The target is an RHS repeat domain-containing protein from Escherichia coli, possibly a single domain of it, and the binder is a 117-residue nanobody.

Target sequence: MGQTTRYRHGAFDLLREVEDAGGQRILCHYDGAARLTQLTRSGNQQWRLHYDAAGQMAGEEDWSGRRTVYIRDEQGRLAEKHRPDGSVWRYAREGKDHQKFTFCTK

Starting design: QVQLVESGGGLVQPGGSLRLSCAASRSIDSFHYMGWYRQAPGKERESVASHFFGVITIYADSVKGRFTISRDNAKNTVYLQMNSLKPEDTAVYYCTTFSLLFQETSWGQGTQVTVSS

Computed backbone of the complex, before any changes:
């Protein structure tokens, strides 16, 4: 299986398989729109990525199954990140050049 | 969007060590990819060390066993520990990040590493 990098959008070039420094084989899975949806490695471990109908990331589960949820405003800009520990990070609404900030709420 | 600032480069003798730092302007725990690239004069930029999704680490063959990438989320900093340096490691080293959430790639300005007696 060697190198599978052939197409680039961002830092991920549609890799199908990679071998890490410890010799572990990692498989990369994509949906029909070429968006990365899952990484799989040994021990039935996986990292999942979920997208909304607009194609933007809505959530992910890490290797331990811990879930993060991303909430967007009416313009599709990231507004909140709900972290696995229950904390909530809030982002500025003013668009791409505005600062982000962290606020923890329950 | 995120600003990356590299530091720690310099002149070192063969066999020496350096630790490069890459400070990010915002929290790095949201980045799915963090890595180091280098570019020697007259050559294309090449990947040196990569860190994906919290646990996946990949090194170029030429640096395996000598270089170690790491991160400190509390300091928003990514490191490259470079040991057993060789003249062929001479290059400008760049830190880069990518977030699938923002679909943005960011690059630092680079830091020069020169390995020469």
């Amino acid at each position: 299986m060697g190198q599978t990098t052939r197409y680039r959008h961002g830092a991920f070039d549609l890799l199908r398989e990679v071998e890490d420094a410890g010799g572990q084989r990692i498989l990369c899975h994509y949906d029909g729109a070429a968006r990365l949806t899952q990484l799989t490695r040994s021990g039935n471990q996986q990292w999942r990525l979920h997208y909304d109908a607009a194609g933007q990331m809505a959530g992910e589960e890490d290797w331990s199954g811990r879930r993060t949820v991303y909430i967007r405003d009416e313009q599709g800009r990231l507004a909140e990140k709900h972290r696995p520990d229950g904390s909530v990070w809030r982002y500025a609404r003013e668009g791409k050049d505005h600062q982000k900030f962290t606020f923890c709420t329950k | 969007q995120v600003q990356l600032v590299e530091s720690g480069g310099g002149l070192v003798q063969p066999g020496g060590s350096l630790r490069l730092s890459c400070a990010a302007s915002r929290s790095i725990d949201s980045f799915h990819y963090m890595g180091w690239y280098r570019q020697a004069p007259g050559k294309e930029r090449e990947s040196v060390a990569s860190h994906f999704f919290g646990v996946i680490t990949i090194y170029a063959d030429s640096v395996k066993g000598r270089f170690t990438i790491s991160r400190d989320n509390a300091k928003n900093t990514v490191y490259l520990q470079m040991n057993s340096l060789k003249p062929e490691d001479t290059a400008v080293y760049y830190c880069t990040t990518f977030s699938l959430l923002f679909q943005e790639t960011s690059w630092g300005q680079g830091t020069q590493v020169t390995v020469s007696s």

Residues are numbered sequentially along each chain, not by an antibody scheme. Every structure and outcome here is computed, not measured.

The starting design lays all three CDR loops on a surface made largely of beta strands. In CDR1, Asp29 forms salt bridges with the target's Lys81 and Arg83, while Ser30 and His32 hydrogen-bond to target Lys81 and Glu60, respectively. In CDR2, Phe53 sits among the target's Phe12, Leu36, Leu39, Trp47, Leu49 and Trp63, and its backbone hydrogen-bonds to Trp63. CDR3 brings Phe98, Leu100, Leu101 and Phe102 against the target.

## Mutant 1: S30T + F53Y

Is S30T + F53Y deleterious to binding of the target?

Prediction: Yes, severely.

The mutant has no reliable pose, so its contacts are unknown. Tyrosine adds a hydroxyl to a CDR2 ring surrounded by hydrophobic target residues, where it may find no partner. Threonine adds a methyl group beside the CDR1 hydrogen bond to target Lys81. Either could be responsible.

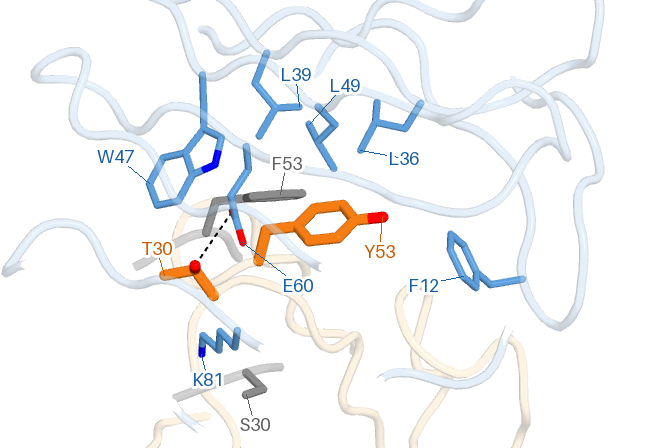
S30T + F53Y, with old side chains in gray, new ones in orange, and target residues including Leu36, Trp47 and Lys81 in blue. Dashes in these pictures mark polar contacts in a single prediction; a bond that most other predictions lack is treated as absent in the text.

## Mutant 2: F102Y

F102Y makes a better binder than the starting design: agree or disagree?

Prediction: Disagree; it's about equal.

Either ring at this CDR3 position rests on target Leu78, and the added hydroxyl gains no hydrogen bond. Elsewhere, binder Val55 picks up target Arg41. The change is not kept.

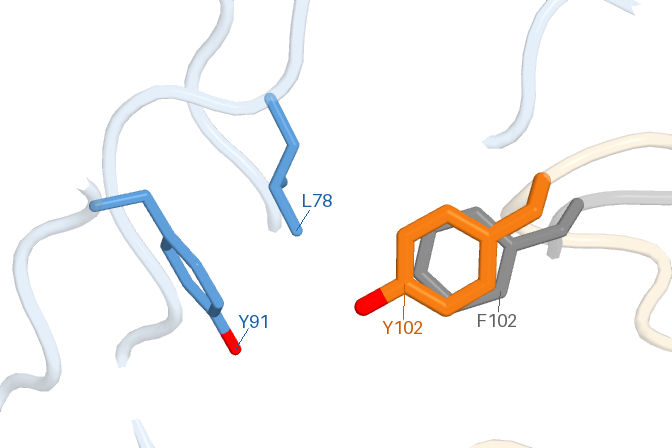
F102Y beside target Leu78 and Tyr91.

## Mutant 3: Y33F

Does Y33F send binding up, down or flat?

Prediction: Flat.

Tyr33 in CDR1 has no consistent contact with the target. Without the hydroxyl, the ring settles against target Tyr7, but this brings no evident benefit, and the starting design stays.

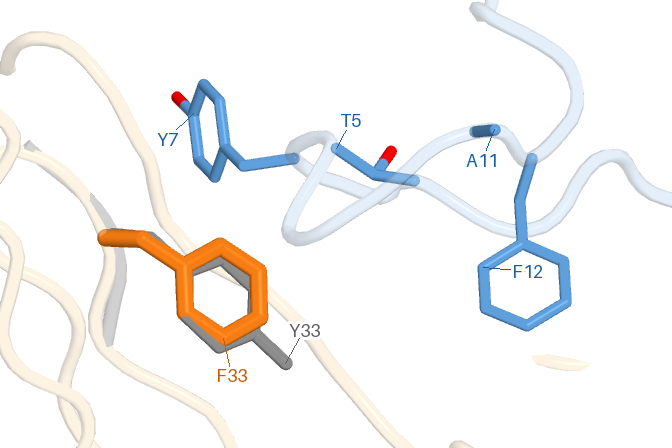
Y33F with target Tyr7, Ala11 and Phe12.

## Mutant 4: S27G + S30P

Does S27G + S30P harm binding?

Prediction: No, it is neutral.

In CDR1, glycine gives up Ser27's faint contact with target Trp89. Proline cannot make Ser30's hydrogen bond and only grazes target Glu60, Tyr70 and Lys81, while binder Val55 again reaches Arg41. That hydrogen bond seems dispensable, which points suspicion toward F53Y in mutant 1. Neither change is kept.

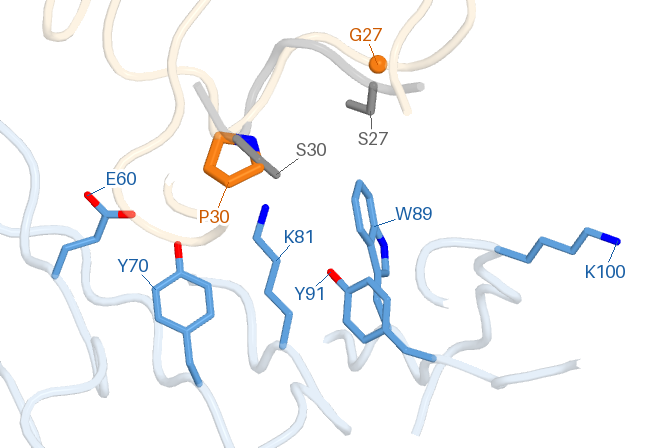
S27G + S30P with target Glu60, Tyr70, Lys81 and Trp89.

## Mutant 5: T105S

Would you agree that T105S improves on the starting design?

Prediction: Disagree; binding is much the same.

Thr105 in CDR3 only brushes target Gly10 and Ala11. Serine, a methyl group smaller, loses a contact that probably contributes little. Threonine stays.

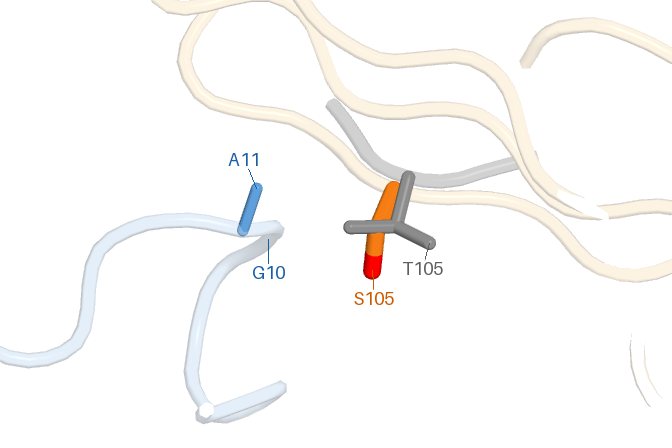
T105S near target Gly10 and Ala11.

## Mutant 6: F98M

Up, down or flat: how does F98M affect binding?

Prediction: Flat.

Phe98 in CDR3 covers target Gly10, Ala11 and Phe12, whereas the slimmer methionine holds only Phe12. Binder Asp29 loses its salt bridge to Lys81, but Val55 and Leu101 gain target Arg41 and Met57, respectively. These effects may offset each other, and the change is dropped.

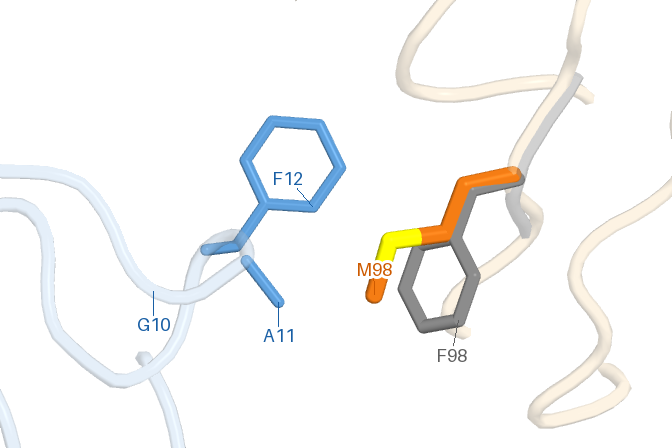
F98M against target Gly10, Ala11 and Phe12.

## Mutant 7: S27T + F53V

Is S27T + F53V deleterious to binding?

Prediction: Yes, strongly.

No dependable pose emerges. Ser27 makes little contact and gave way to glycine in mutant 4, so F53V is the likelier cause, though it is not tested alone. Valine is hydrophobic but probably too short to span the target's leucines and tryptophans. Both changes are discarded.

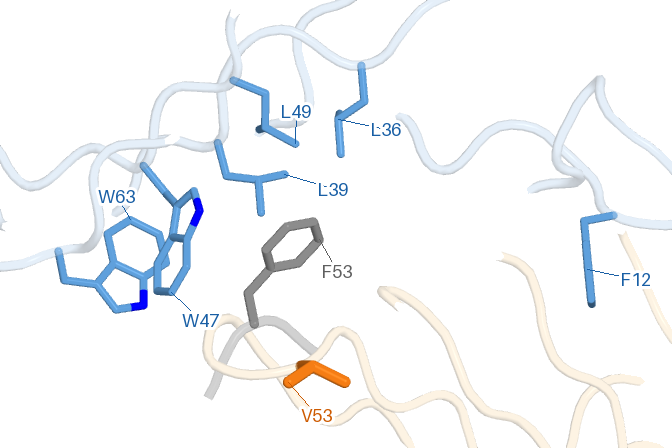
F53V among target Phe12, Leu36, Leu39, Trp47, Leu49 and Trp63.

## Mutant 8: D29E + H32K

D29E + H32K binds better than the starting design: agree or disagree?

Prediction: Disagree; it binds far worse.

On paper, both CDR1 changes look compatible. Glutamate keeps the charge that pairs with target Lys81 and Arg83, and lysine could pair with Glu60. Yet the mutant finds no convincing pose and is set aside. The longer side chains may not fit, or His32's ring may be missed against target Met57 and Glu60.

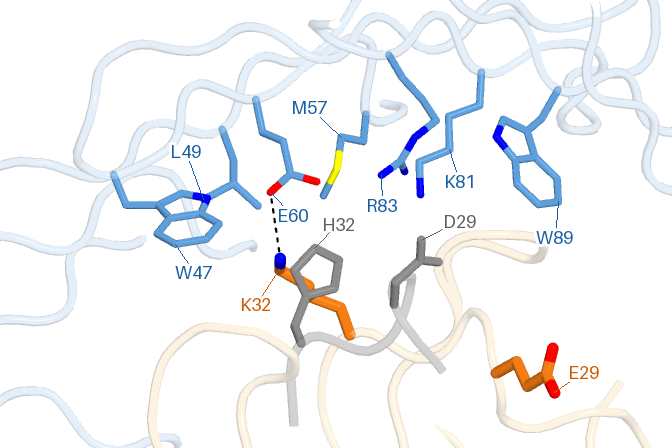
D29E + H32K with target Met57, Glu60, Lys81 and Arg83.

## Mutant 9: L100F

Which way does L100F move binding: up, down or flat?

Prediction: Up.

Leu100 in CDR3 touches target Phe12 and Met57. Phenylalanine lies against His9, Leu36, Leu49 and Met57, and neighboring binder Leu101 also gains Met57. The larger ring plausibly fills more of the hydrophobic patch that binder Phe53 occupies. This becomes the best design so far.

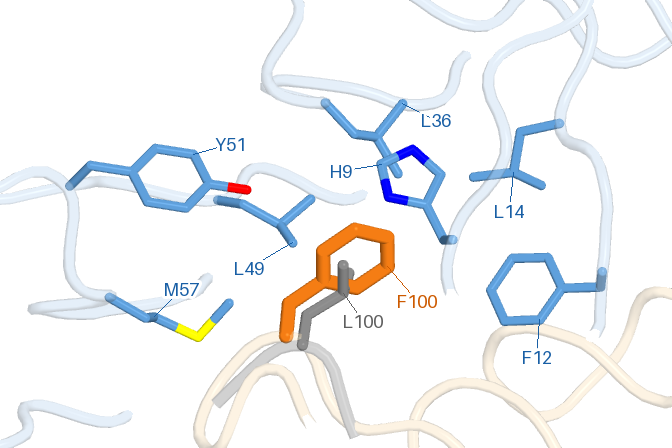
L100F with target His9, Phe12, Leu36, Leu49 and Met57.

## Mutant 10: F53Y + F100N

Does F53Y + F100N weaken binding relative to the best design so far?

Prediction: Yes, by a wide margin.

Both original rings contact target Leu36 and Leu49, and both replacements bring polar groups to that greasy surface. Asparagine also removes much of the bulk at position 100. With no trustworthy pose, their effects cannot be separated, and both phenylalanines stay.

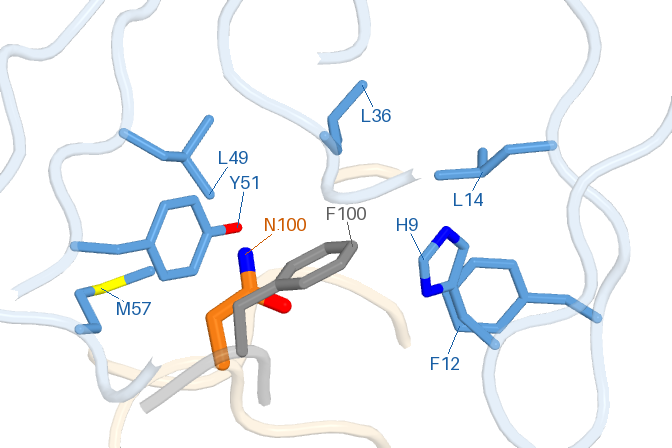
F100N laid onto the earlier design's pose, with target His9, Leu36, Leu49 and Met57.

## Mutant 11: I58V

Agree or disagree: does I58V beat the best design so far?

Prediction: Disagree; the two are about level.

Ile58 in CDR2 leans on target Val18. The shorter valine only skims Val18, Glu19 and Asp20, so close packing here seems optional. Isoleucine is retained.

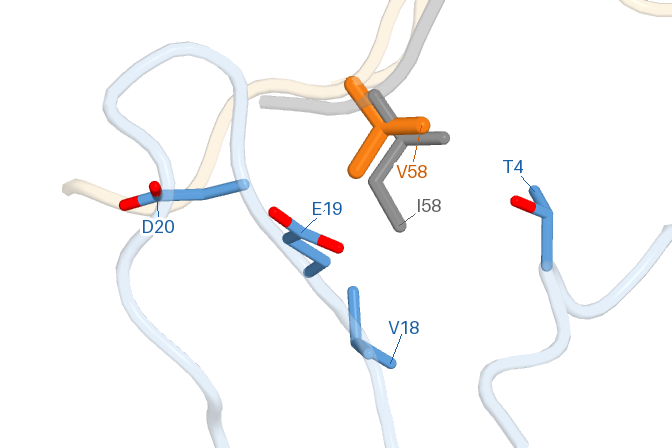
I58V beside target Val18, Glu19 and Asp20.

## Mutant 12: R26T

Is binding up, down or flat with R26T?

Prediction: Flat.

In the best design so far, CDR1's Arg26 lies against the target's Phe101. Threonine makes no lasting contact, which suggests that the arginine's reach to this loop adds little. The change is not adopted.

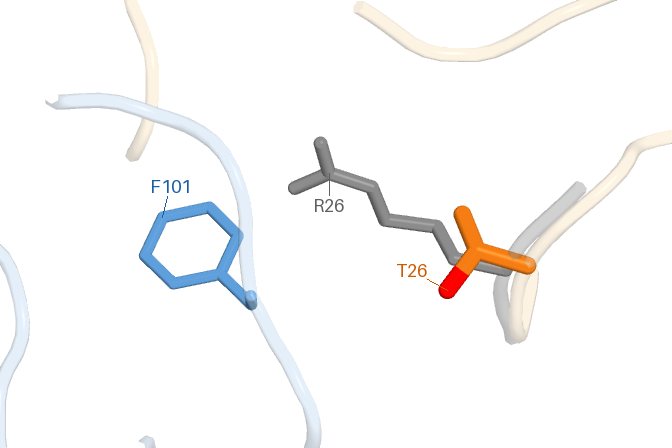
R26T near target Phe101.

## Mutant 13: Y33I + V55D

Is Y33I + V55D deleterious to binding?

Prediction: No; it is advantageous.

In CDR2, Val55's packing against target Arg41 and Trp63 gives way to a salt bridge between Asp55 and Arg41. In CDR1, Tyr33 by now touches target Phe12, and isoleucine reaches both Phe12 and Tyr7.

The pose shifts too. Binder Phe52 gains target Val18 and Leu39, while Phe53 loses its packing on Trp63, Phe100 leaves Met57, and Gln103 loses a hydrogen bond to the backbone of target Gly55. Charge pairing and repacking could both help, so neither change gets sole credit. Both carry forward.

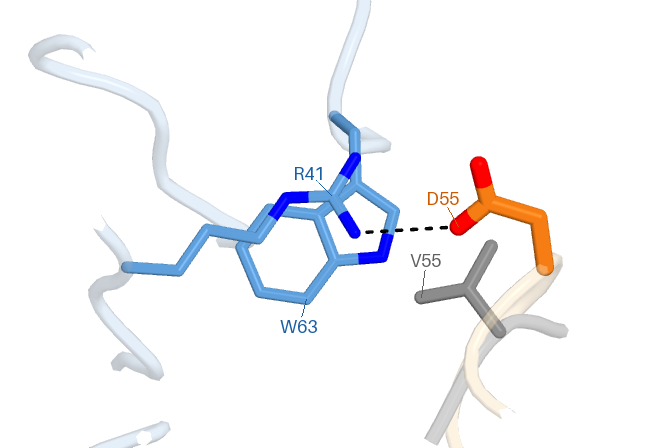
V55D with target Arg41 and Trp63.

## Mutant 14: S30D + F98R

S30D + F98R outdoes the best design so far: agree or disagree?

Prediction: Agree, it binds better.

Ser30's hydrogen bond to target Lys81 becomes a salt bridge from Asp30, which also packs against and hydrogen-bonds to Tyr91. A second CDR1 acid suits this basic patch. In CDR3, Phe98 rested on target Phe12, whereas arginine just grazes Asp13.

The pose moves again. Binder Asp29 adds a backbone hydrogen bond to Lys81, but His32 leaves Met57, Phe100 loses a contact it had with Phe12, and the Asp55 salt bridge disappears. The contacts make S30D the more plausible contributor, though neither change is isolated. Both are kept.

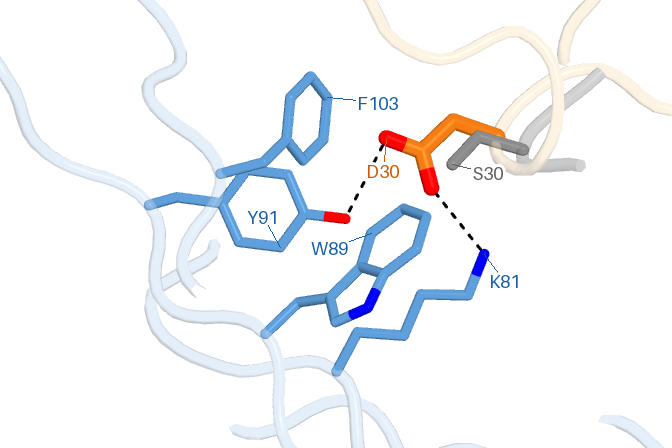
S30D with target Lys81, Trp89 and Tyr91.

## Mutant 15: F53W + Y59S

Up, down or flat: what does F53W + Y59S do to binding?

Prediction: Down, sharply.

In CDR2, Trp53 still contacts target Leu36, Leu39, Trp47 and Leu49, but the backbone hydrogen bond to Trp63 passes to binder Gly54. Ser59 loses the tyrosine's contact with target Ala21. As the pose shifts, binder Phe102 gains Tyr91, Asp29 loses its salt bridge to Arg83, and Phe52 comes off Val18 and Leu39. The bulkier ring may displace the loop, although losing Tyr59 could also matter. Neither change is kept.

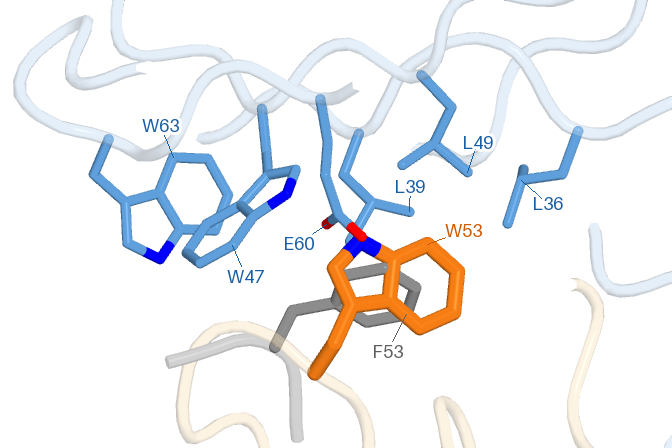
F53W among target Leu36, Leu39, Trp47, Leu49 and Trp63.

## Mutant 16: R26Y + I58L

Does R26Y + I58L hurt binding?

Prediction: Yes, badly.

Binder Arg26 touches target Phe101, and Ile58 now sits against Tyr7 and Val18, but the mutant has no well-defined pose. Both positions accepted smaller residues earlier, so the contacts don't explain this. A bulky ring at 26 or leucine's different branching at 58 might fit poorly. The pair is dropped.

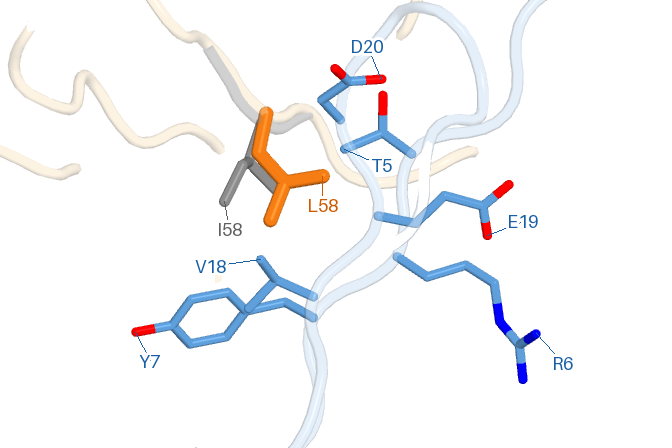
I58L laid onto the earlier design's pose, with target Tyr7, Val18 and Asp20.

## Mutant 17: R26K + F102W

Would you agree that R26K + F102W binds better than the best design so far?

Prediction: Disagree; it's about equal.

Lys26 exchanges arginine's contact with target Phe101 for a glancing one with Gln99. In CDR3, Trp102 keeps target Leu78 and swaps Phe101 for Tyr91, while binder Phe100 regains Leu49. The trades appear to balance, and neither change is adopted.

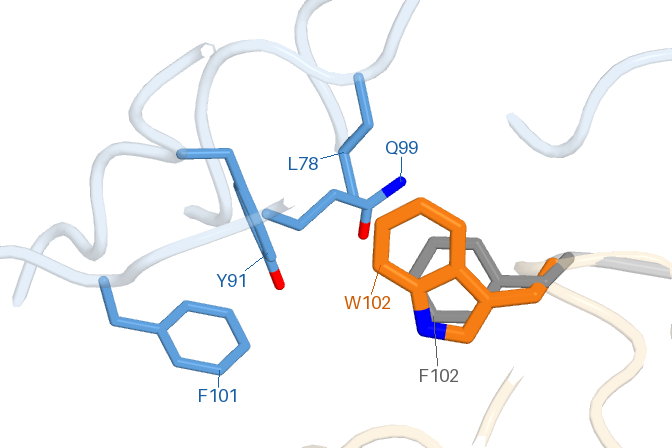
F102W with target Leu78, Tyr91, Gln99 and Phe101.

## What this target wants

The best design overall is mutant 14, carrying S30D + Y33I + V55D + F98R + L100F. It is predicted to bind far better than the starting design, with a confidently modelled interface.

Final design: QVQLVESGGGLVQPGGSLRLSCAASRSIDDFHIMGWYRQAPGKERESVASHFFGDITIYADSVKGRFTISRDNAKNTVYLQMNSLKPEDTAVYYCTTRSFLFQETSWGQGTQVTVSS

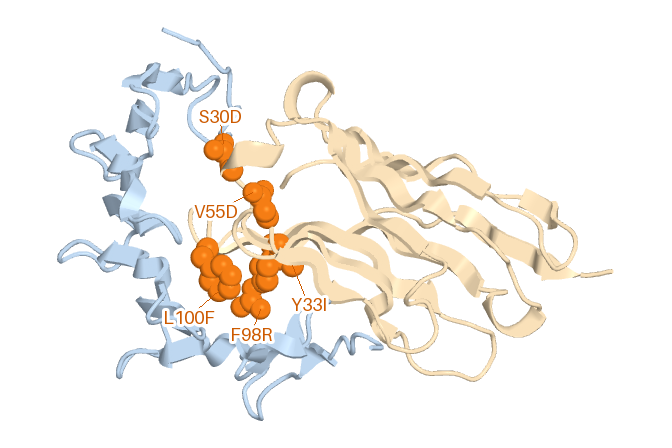
The final complex, with the target in pale blue, the binder in pale orange and side chains that differ from the start as orange spheres.

The predictions favor a hydrophobic center built on phenylalanines. Binder Phe53 sits among target Leu36, Leu39, Trp47 and Leu49, and Phe52 covers the neighboring surface around Val18 and Leu39. Phe100, the only change to improve predicted binding on its own, ends up against Leu36. Binder Leu101 and Phe102 extend the packing to target Leu78, and position 102 also accepts other aromatics. Backbone hydrogen bonds tie binder Phe53 to target Trp63, and Thr57 to Ala21.

In CDR1, they favor aspartates at 29 and 30, facing the target's basic patch of Lys81 and Arg83, with His32 hydrogen-bonded to Glu60. Binder Ile33, Asp55 and Arg98 arrived in beneficial pairs but hold no firm contacts in the final model, so their individual value is uncertain.

Above all, the predictions argue against replacing Phe53. Every mutant with a smaller, larger or more polar residue there fares far worse, though each carries a second change. They also discourage making position 100 small and polar, and the pairs D29E + H32K and R26Y + I58L. Trimming peripheral side chains, as in R26T, I58V or T105S, leaves predicted binding about where it was.